Minibinder mutations against a TIGR02530 family flagellar biosynthesis protein

The binder covers a largely nonpolar patch of strands and loops, bordered by helices carrying lysine and arginine, on a TIGR02530 family flagellar biosynthesis protein from Eubacteriales. All structures and effects described here come from computer prediction, and none is measured.

Target: MIQRVSSAQQQTSLNKLRMASDRAAFQSILQERLEQSESVRLSRHAQQRVEQRGIEMTPSLINDISSSVDRASAKGVKDIVVISPRQAFIVNVPSRLIVTAMTTEEMKENVFTNIDGAVIL

Starting binder, 86 residues: MSEEEEERREALEFFKSVLSVLASKGGKPSKEELRRFLELSVDELREALERFEEEYGFAIMFGEFSEEEYEIFKEAAEEYLEELEQ

In silico complex, binder last:
Amino acid sequence: MIQRVSSAQQQTSLNKLRMASDRAAFQSILQERLEQSESVRLSRHAQQRVEQRGIEMTPSLINDISSSVDRASAKGVKDIVVISPRQAFIVNVPSRLIVTAMTTEEMKENVFTNIDGAVIL
Amino acid sequence: MSEEEEERREALEFFKSVLSVLASKGGKPSKEELRRFLELSVDELREALERFEEEYGFAIMFGEFSEEEYEIFKEAAEEYLEELEQ
């Protein structure tokens, strides 16, 4: 079983309203640390998708995405899909930017145009 | 015992999703092409992926691939092929 997000977190929508400004400050600090490590950044759209889909951006997952970008950069690939058991990420390699996120269920129904590589975790 | 079966089933579904993505990117391969792909060793698989990249301009990169993961991948591919034959 690889599910990391429970239904209970989806039931805490009232906490979302209270924490909007706290979340913005937290996200700014997190994003700054990722940039200092030459990790990856989340676009505004990707952040919304991650929150809406209940995707848990653990340090391990972030490191895996960063390593995937490094491997793709070495091959000169510009846009990749990073595929994990429960979700996938579209990443622009030169900017190290996660453009969007989706669940594995959504991935099965998509045709991936305009990407030139896949990294399978 | 049933936990191991559930983990294996999840891995099979994951690799079937990977195969679906690869098929969409390289066009829909014939049943014969997929069967020959499934007969490859791990080293031959790596070579085939390099040739795929050269031909279609689409790079396929894996993390570490254990022998167990490779066998599960082959099983997923066979199930995928049988679904296509329906």

Each mutant is built on and compared with the working design, the best so far. Mutations are always in the binder.

Mutant 1. Val21→Arg changes a first-helix residue resting against target Met107 and Phe112, and Ile60→Leu a strand residue grazing target Ala118 and Ile120. The pair is expected to weaken binding. No reliable pose emerges. Arginine may suit the nonpolar patch poorly, but the two effects cannot be separated.

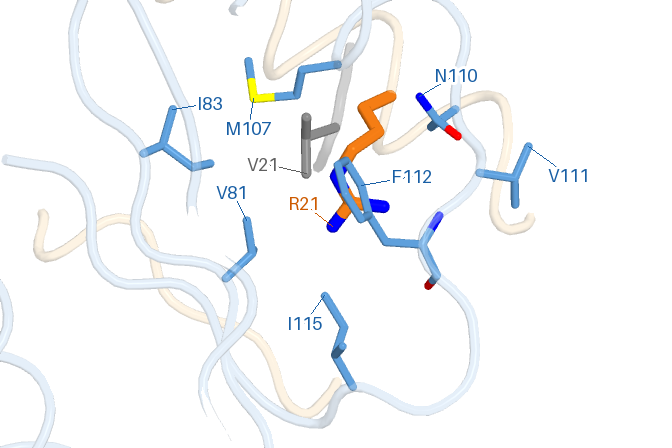
Val21→Arg overlaid on the earlier pose near Met107 and Phe112, with the old side chain gray, the new one orange and target residues blue. Only one of the repeated predictions is pictured each time, with dashes for its possible hydrogen bonds; only those that persist from model to model count as bonds in the text.

Mutant 2. Lys25→Leu replaces a first-helix lysine that hydrogen-bonds to the backbone of target Phe112 and Ile115. The predicted complex is much tighter than the starting one. Leucine packs against those same residues, probably burying nonpolar surface without the cost of stripping water from a charge. This becomes the working design.

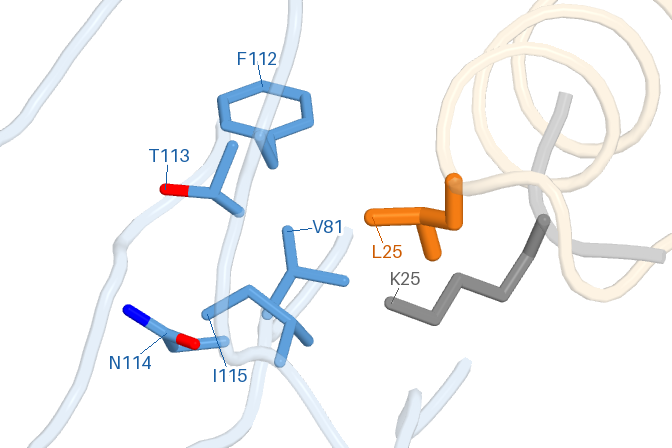
Lys25→Leu beside target Val81, Phe112 and Ile115.

Mutant 3. Glu53→Met alters a third-helix residue that forms a salt bridge with target Lys75. When it is introduced, the modelled complex is much weaker. Methionine finds no lasting contact, and binder Phe14 loses target Ile120, although binder Ser17 and Gly63 gain contacts. Losing the charge pair is the likely cost.

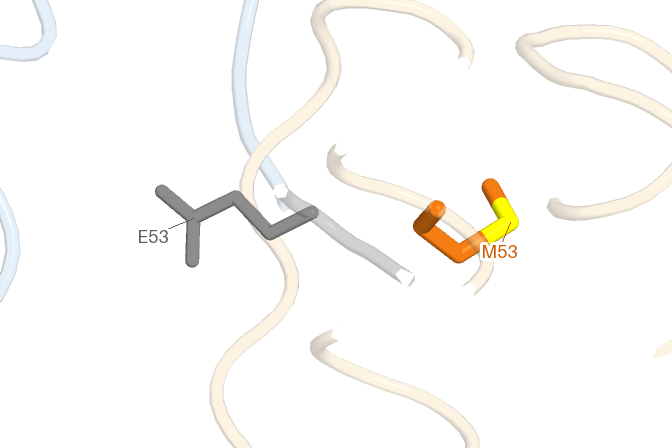
Glu53→Met with the old binder overlaid on the new pose, and no target residue near enough to draw.

Mutant 4. Leu22→Phe enlarges a first-helix residue just reaching target Ala118, while Phe58→Ala removes a loop ring lying across target Ile115 through Ala118. Following these mutations, predicted binding is severely impaired. The binder cannot be placed with confidence. Lost ring packing, crowding at position 22 or both could be responsible.

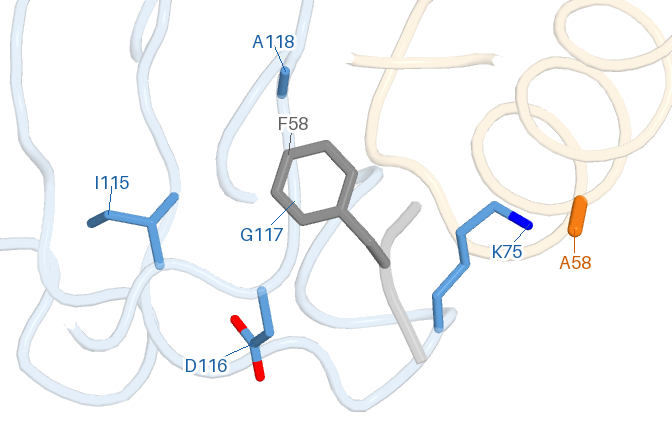
Phe58→Ala overlaid on the earlier pose beside target Ile115 through Ala118.

Mutant 5. Leu22→Pro comes with Glu53→Ser, at the positions touching target Ala118 and Lys75, respectively. The combination is expected to weaken binding greatly. Its pose is uncertain. Proline tends to break helices and serine cannot form a salt bridge, so either may contribute.

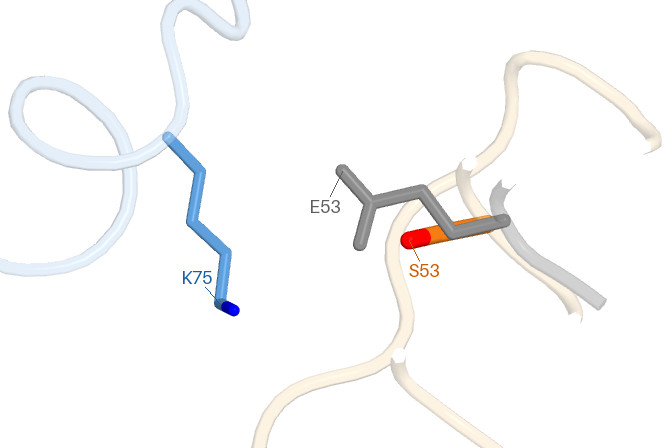
Glu53→Ser near target Lys75.

Mutant 6. Phe14→Ile changes a first-helix ring contacting target Ile83, Ser84, Pro85, Ile120 and Leu121, and Phe58→Trp enlarges the ring over target Ile115 through Ala118. This mutant is predicted to bind far less tightly than the working design. No dependable pose results. Both replacements are hydrophobic, which suggests that shape matters at one or both sites.

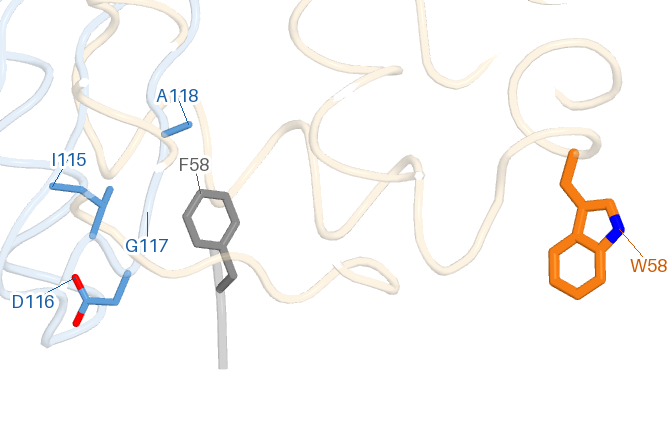
Phe58→Trp overlaid on the earlier pose beside target Ile115 through Ala118.

Mutant 7. Ala59→Leu enlarges a strand residue whose backbone hydrogen-bonds to target Asp116 and Ala118. With it, the computed complex is weaker. Leucine keeps those bonds and reaches target Ala72, Lys75 and Val77, but binder Phe58 loses target Ala118 and binder Met61 loses target Lys75. The added bulk seems to displace its neighbors.

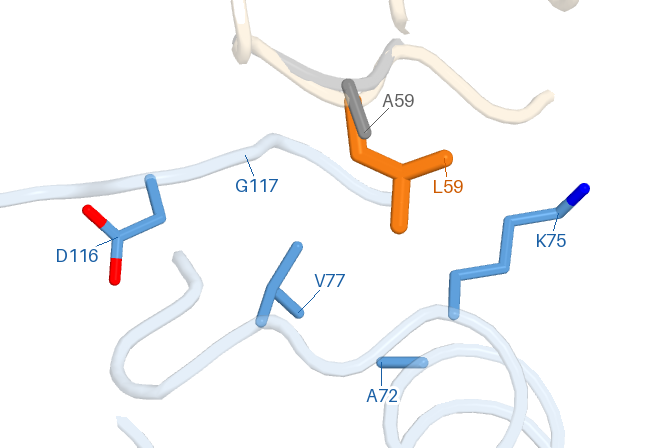
Ala59→Leu near target Ala72, Lys75 and Val77.

Mutant 8. Ala59→Asp changes that same strand position, and Met61→Asn replaces a strand residue nestled among target Arg71, Ala72, Lys75 and Val119, with backbone bonds to target Ala118 and Ile120. After both mutations, modelled binding falls sharply. The placement is unreliable. Short polar side chains may be costly to bury here, and both types are poor strand formers.

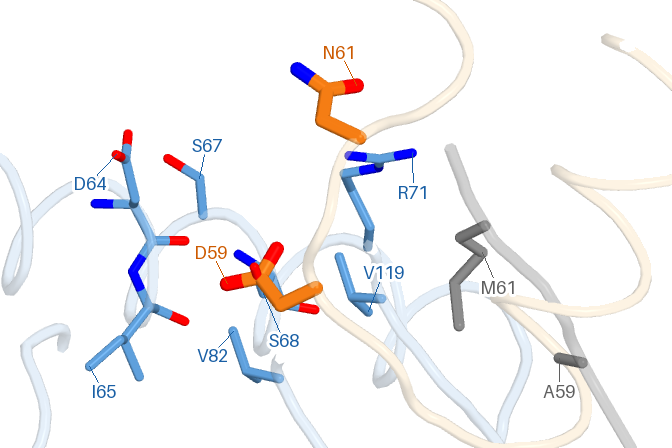
Met61→Asn and Ala59→Asp overlaid on the earlier pose, with target Ser68, Arg71 and Val119.

Mutant 9. Ser17→Ala removes a first-helix hydroxyl that hydrogen-bonds to target Lys108. It is expected to leave binding about as is. Alanine only brushes target Thr104 and Lys108, so the hydrogen bond appears to be worth little. The working design keeps serine.

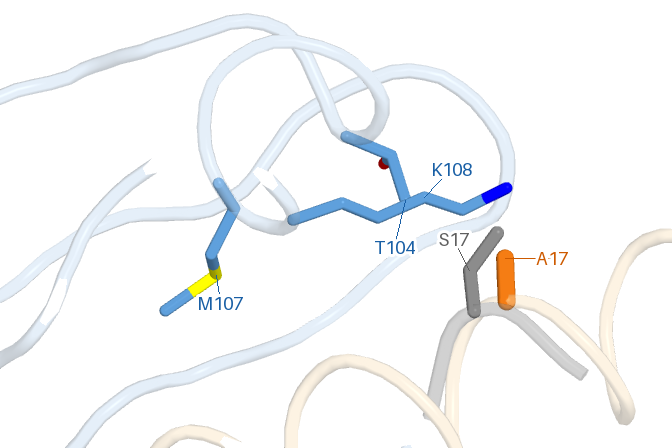
Ser17→Ala near target Thr104, Met107 and Lys108.

Mutant 10. Met61→Glu puts an acid where methionine lies among target Arg71, Ala72, Lys75 and Val119. The predicted complex is far weaker than that of the working design. No trustworthy pose is found. Despite the nearby positive charges, the site probably calls for nonpolar packing against alanine, valine and the carbon stems of the basic residues.

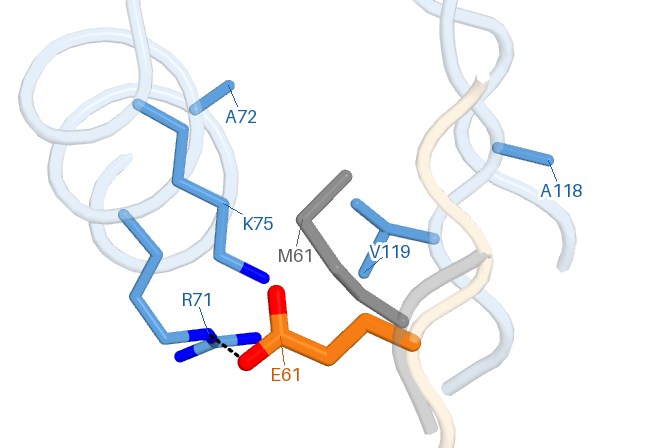
Met61→Glu among target Arg71, Ala72, Lys75 and Val119.

Mutant 11. Glu13→Arg changes a first-helix residue that has no persistent target contact in the working design, and Ile60→Leu again changes the light contact with target Ala118 and Ile120. With both introduced, the modelled complex is tighter. Arg13 also lacks a stable partner, while Leu60 packs on target Ile120. Binder Gly63 gains a backbone bond to that residue, and binder Phe65 settles against it and target Leu121. The strand may be better seated, though neither mutation is tested alone. Both enter the working design.

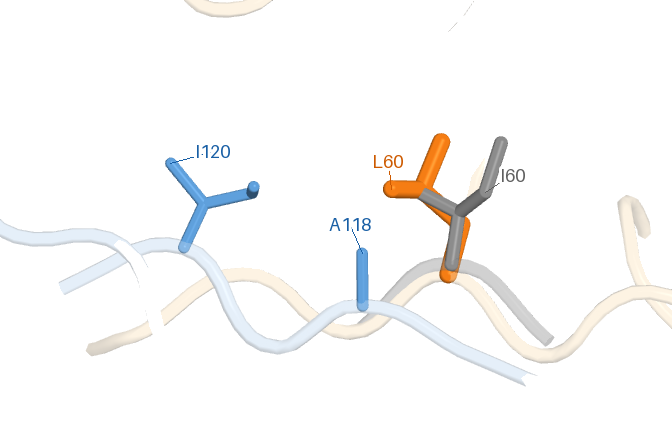
Ile60→Leu beside target Ala118 and Ile120.

Mutant 12. Arg13→Glu restores the original residue at a position lacking stable contacts, and Phe14→Tyr adds a hydroxyl to the ring against target Ile83, Ser84, Pro85 and Ile120. Following these mutations, predicted binding improves. Glu13 remains unpaired, while Tyr14 hydrogen-bonds to the backbone of target Ile83 and Leu121 and retains most of the ring packing. Binder Ser20, Ser24 and Leu25 gain contacts with target Lys108, Met107 and Val81, respectively, though Leu60 loses its packing. The hydroxyl plausibly anchors the helix, but its effect is not isolated. Both mutations carry forward.

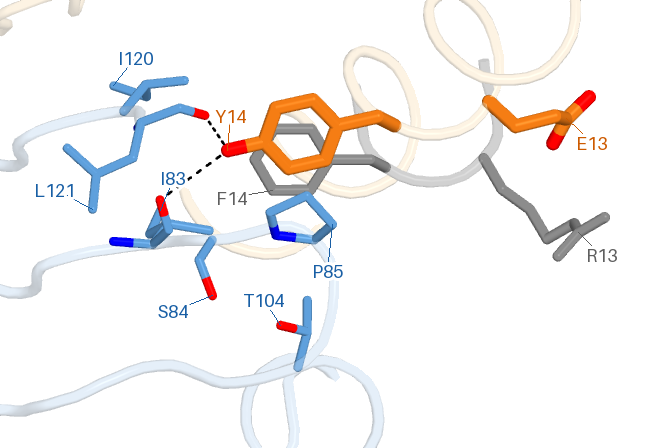
Phe14→Tyr and Arg13→Glu, with target Ile83, Pro85, Ile120 and Leu121.

Mutant 13. Met61→Ser shortens the side chain bridging target Arg71, Ala72, Lys75 and Val119. It is expected to weaken binding substantially. The pose becomes uncertain. Serine is uncharged, so the problem here probably goes beyond charge to the loss of nonpolar bulk.

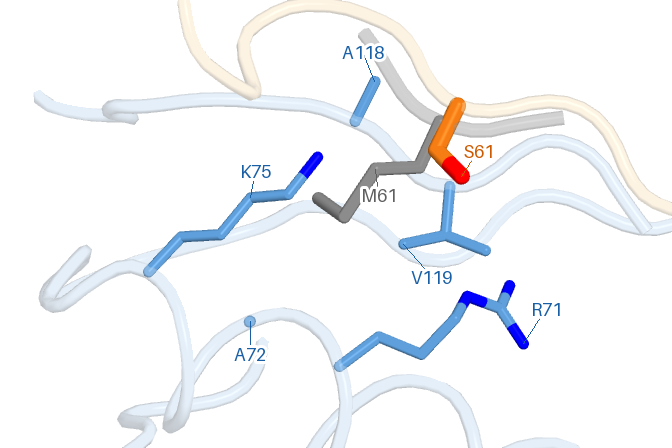
Met61→Ser among target Arg71, Ala72, Lys75 and Val119.

Mutant 14. Gly63→Ala adds a methyl group in the loop after the binder's strand, where the backbone bonds to target Ile120. This mutant is predicted to bind much less tightly than the working design. The bond survives, alanine touches target Leu121 and binder Leu60 regains its packing, while binder Ser24 loses its bond to target Met107. These contacts hardly explain so large a drop. The loop may need a backbone shape that glycine adopts more easily.

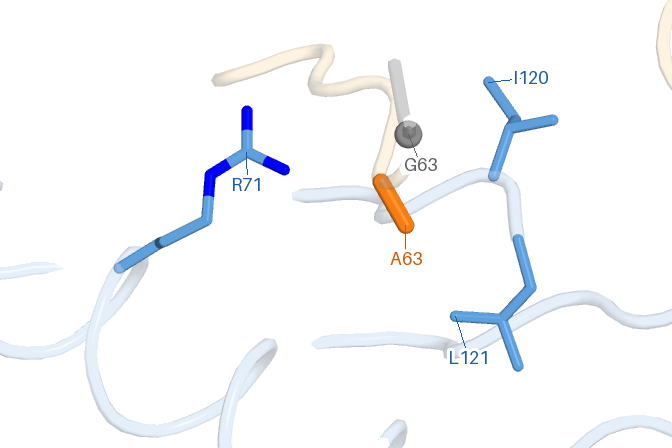
Gly63→Ala near target Arg71, Ile120 and Leu121.

Mutant 15. Ser17→Ala, at a position now only skimming target Thr104 and Lys108, joins Gly63→Ala beside target Ile120. With this pair, the computed complex is much weaker. It has no convincing pose. Gly63→Ala alone gives a large predicted loss and is the likelier cause.

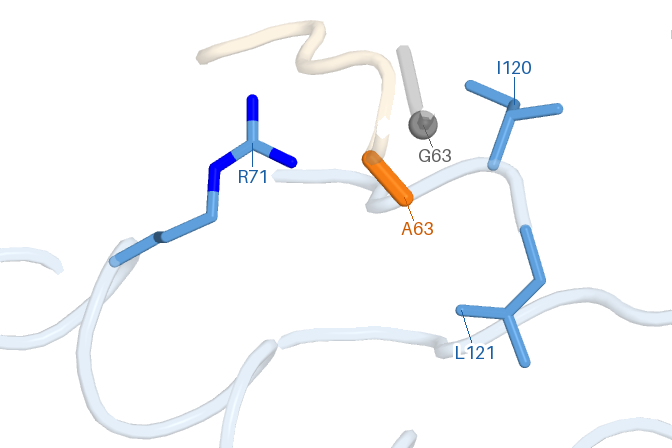
Gly63→Ala with target Arg71, Ile120 and Leu121.

Mutant 16. Ser17→Ala, near target Thr104 and Lys108, is combined with Met61→Ser at the site between target Arg71, Ala72, Lys75 and Val119. After both changes, modelled binding is heavily impaired. The placement is again doubtful, as with Met61→Ser alone, so the missing methionine probably suffices to explain it.

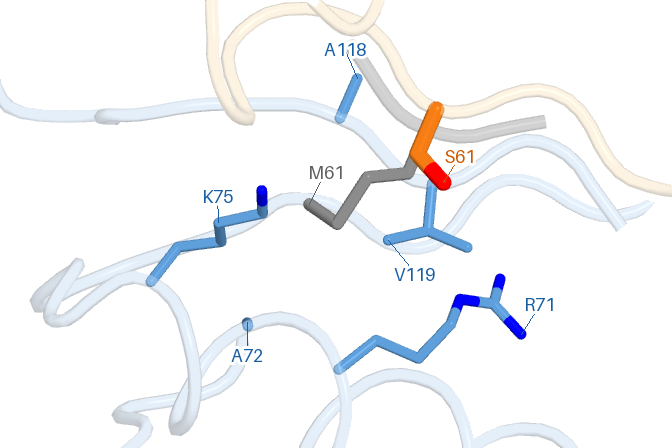
Met61→Ser with target Arg71, Ala72, Lys75 and Val119.

Mutant 17. Ala59→Tyr adds a ring where the strand pairs with target Asp116 and Ala118, and Glu64→His changes a loop residue without a regular target partner. The two are expected to weaken binding greatly. His64 also has no regular partner. Tyr59 reaches target Ala72, Lys75, Val77 and Gly117 but loses the backbone bond to Asp116, and binder Tyr14, Ser24 and Phe58 each give up a contact. Crowding at position 59 would fit the leucine result, though histidine may contribute.

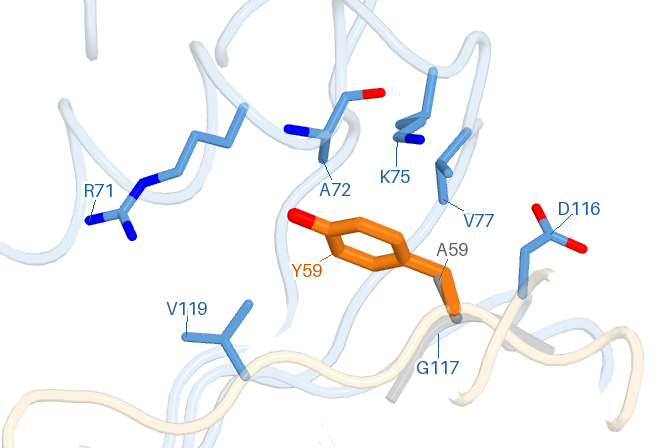
Ala59→Tyr near target Ala72, Lys75, Val77 and Gly117.

Mutant 18. Ser17→Ala, at the light contact with target Thr104 and Lys108, accompanies Ala59→Tyr beside target Asp116 and Ala118. The predicted complex is far weaker than that of the working design. No pose is well supported. Since Ser17→Ala alone changed little in an earlier design, the bulky tyrosine is the stronger suspect.

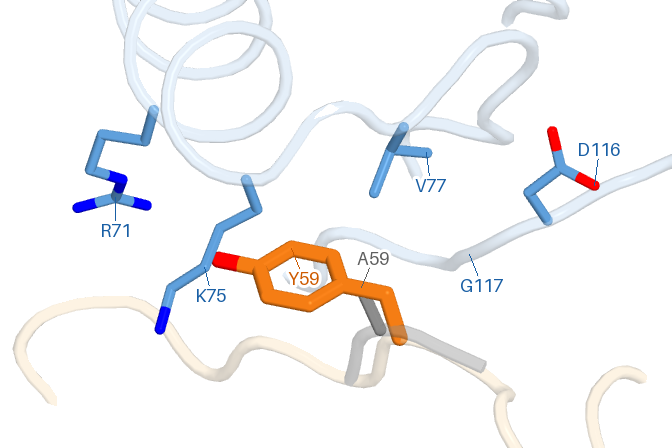
Ala59→Tyr with target Lys75, Val77 and Asp116.

The best design is mutant 12, which differs from the start by Phe14→Tyr, Lys25→Leu and Ile60→Leu. It is predicted to bind far more tightly than the start, and its interface is modelled with confidence.

Final binder: MSEEEEERREALEYFKSVLSVLASLGGKPSKEELRRFLELSVDELREALERFEEEYGFALMFGEFSEEEYEIFKEAAEEYLEELEQ

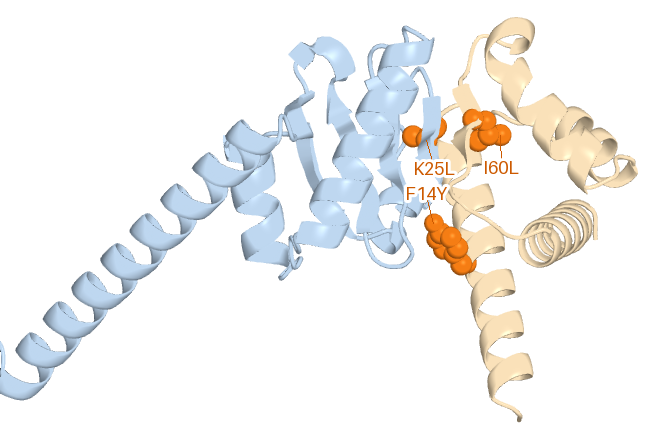
The final complex, with the target pale blue, the binder pale orange and side chains differing from the start as orange spheres.

The predictions favor a binder that pairs a strand with the target and lays a nonpolar helix face alongside it. On the helix, Leu25 against target Val81, Phe112 and Ile115 is the clearest gain. Val18 and Val21 continue that face over target Ile83, Met107 and Ile120. Tyr14, favored as part of a pair, offers both a ring for packing and a hydroxyl for the target backbone. The Ser17 hydroxyl appears dispensable.

Along the strand and its flanking loops, the backbones of binder Ala59, Met61 and Gly63 bond to target Asp116, Ala118 and Ile120, with Phe58 and Phe65 packing at either end. The models prefer a small residue at 59, a long nonpolar one at 61 and glycine at 63. They also favor keeping Glu53, although its salt bridge to target Lys75 is not among the final contacts. They disfavor bulk at 59 or 63, even when it adds contacts, and polar or charged replacements for Met61.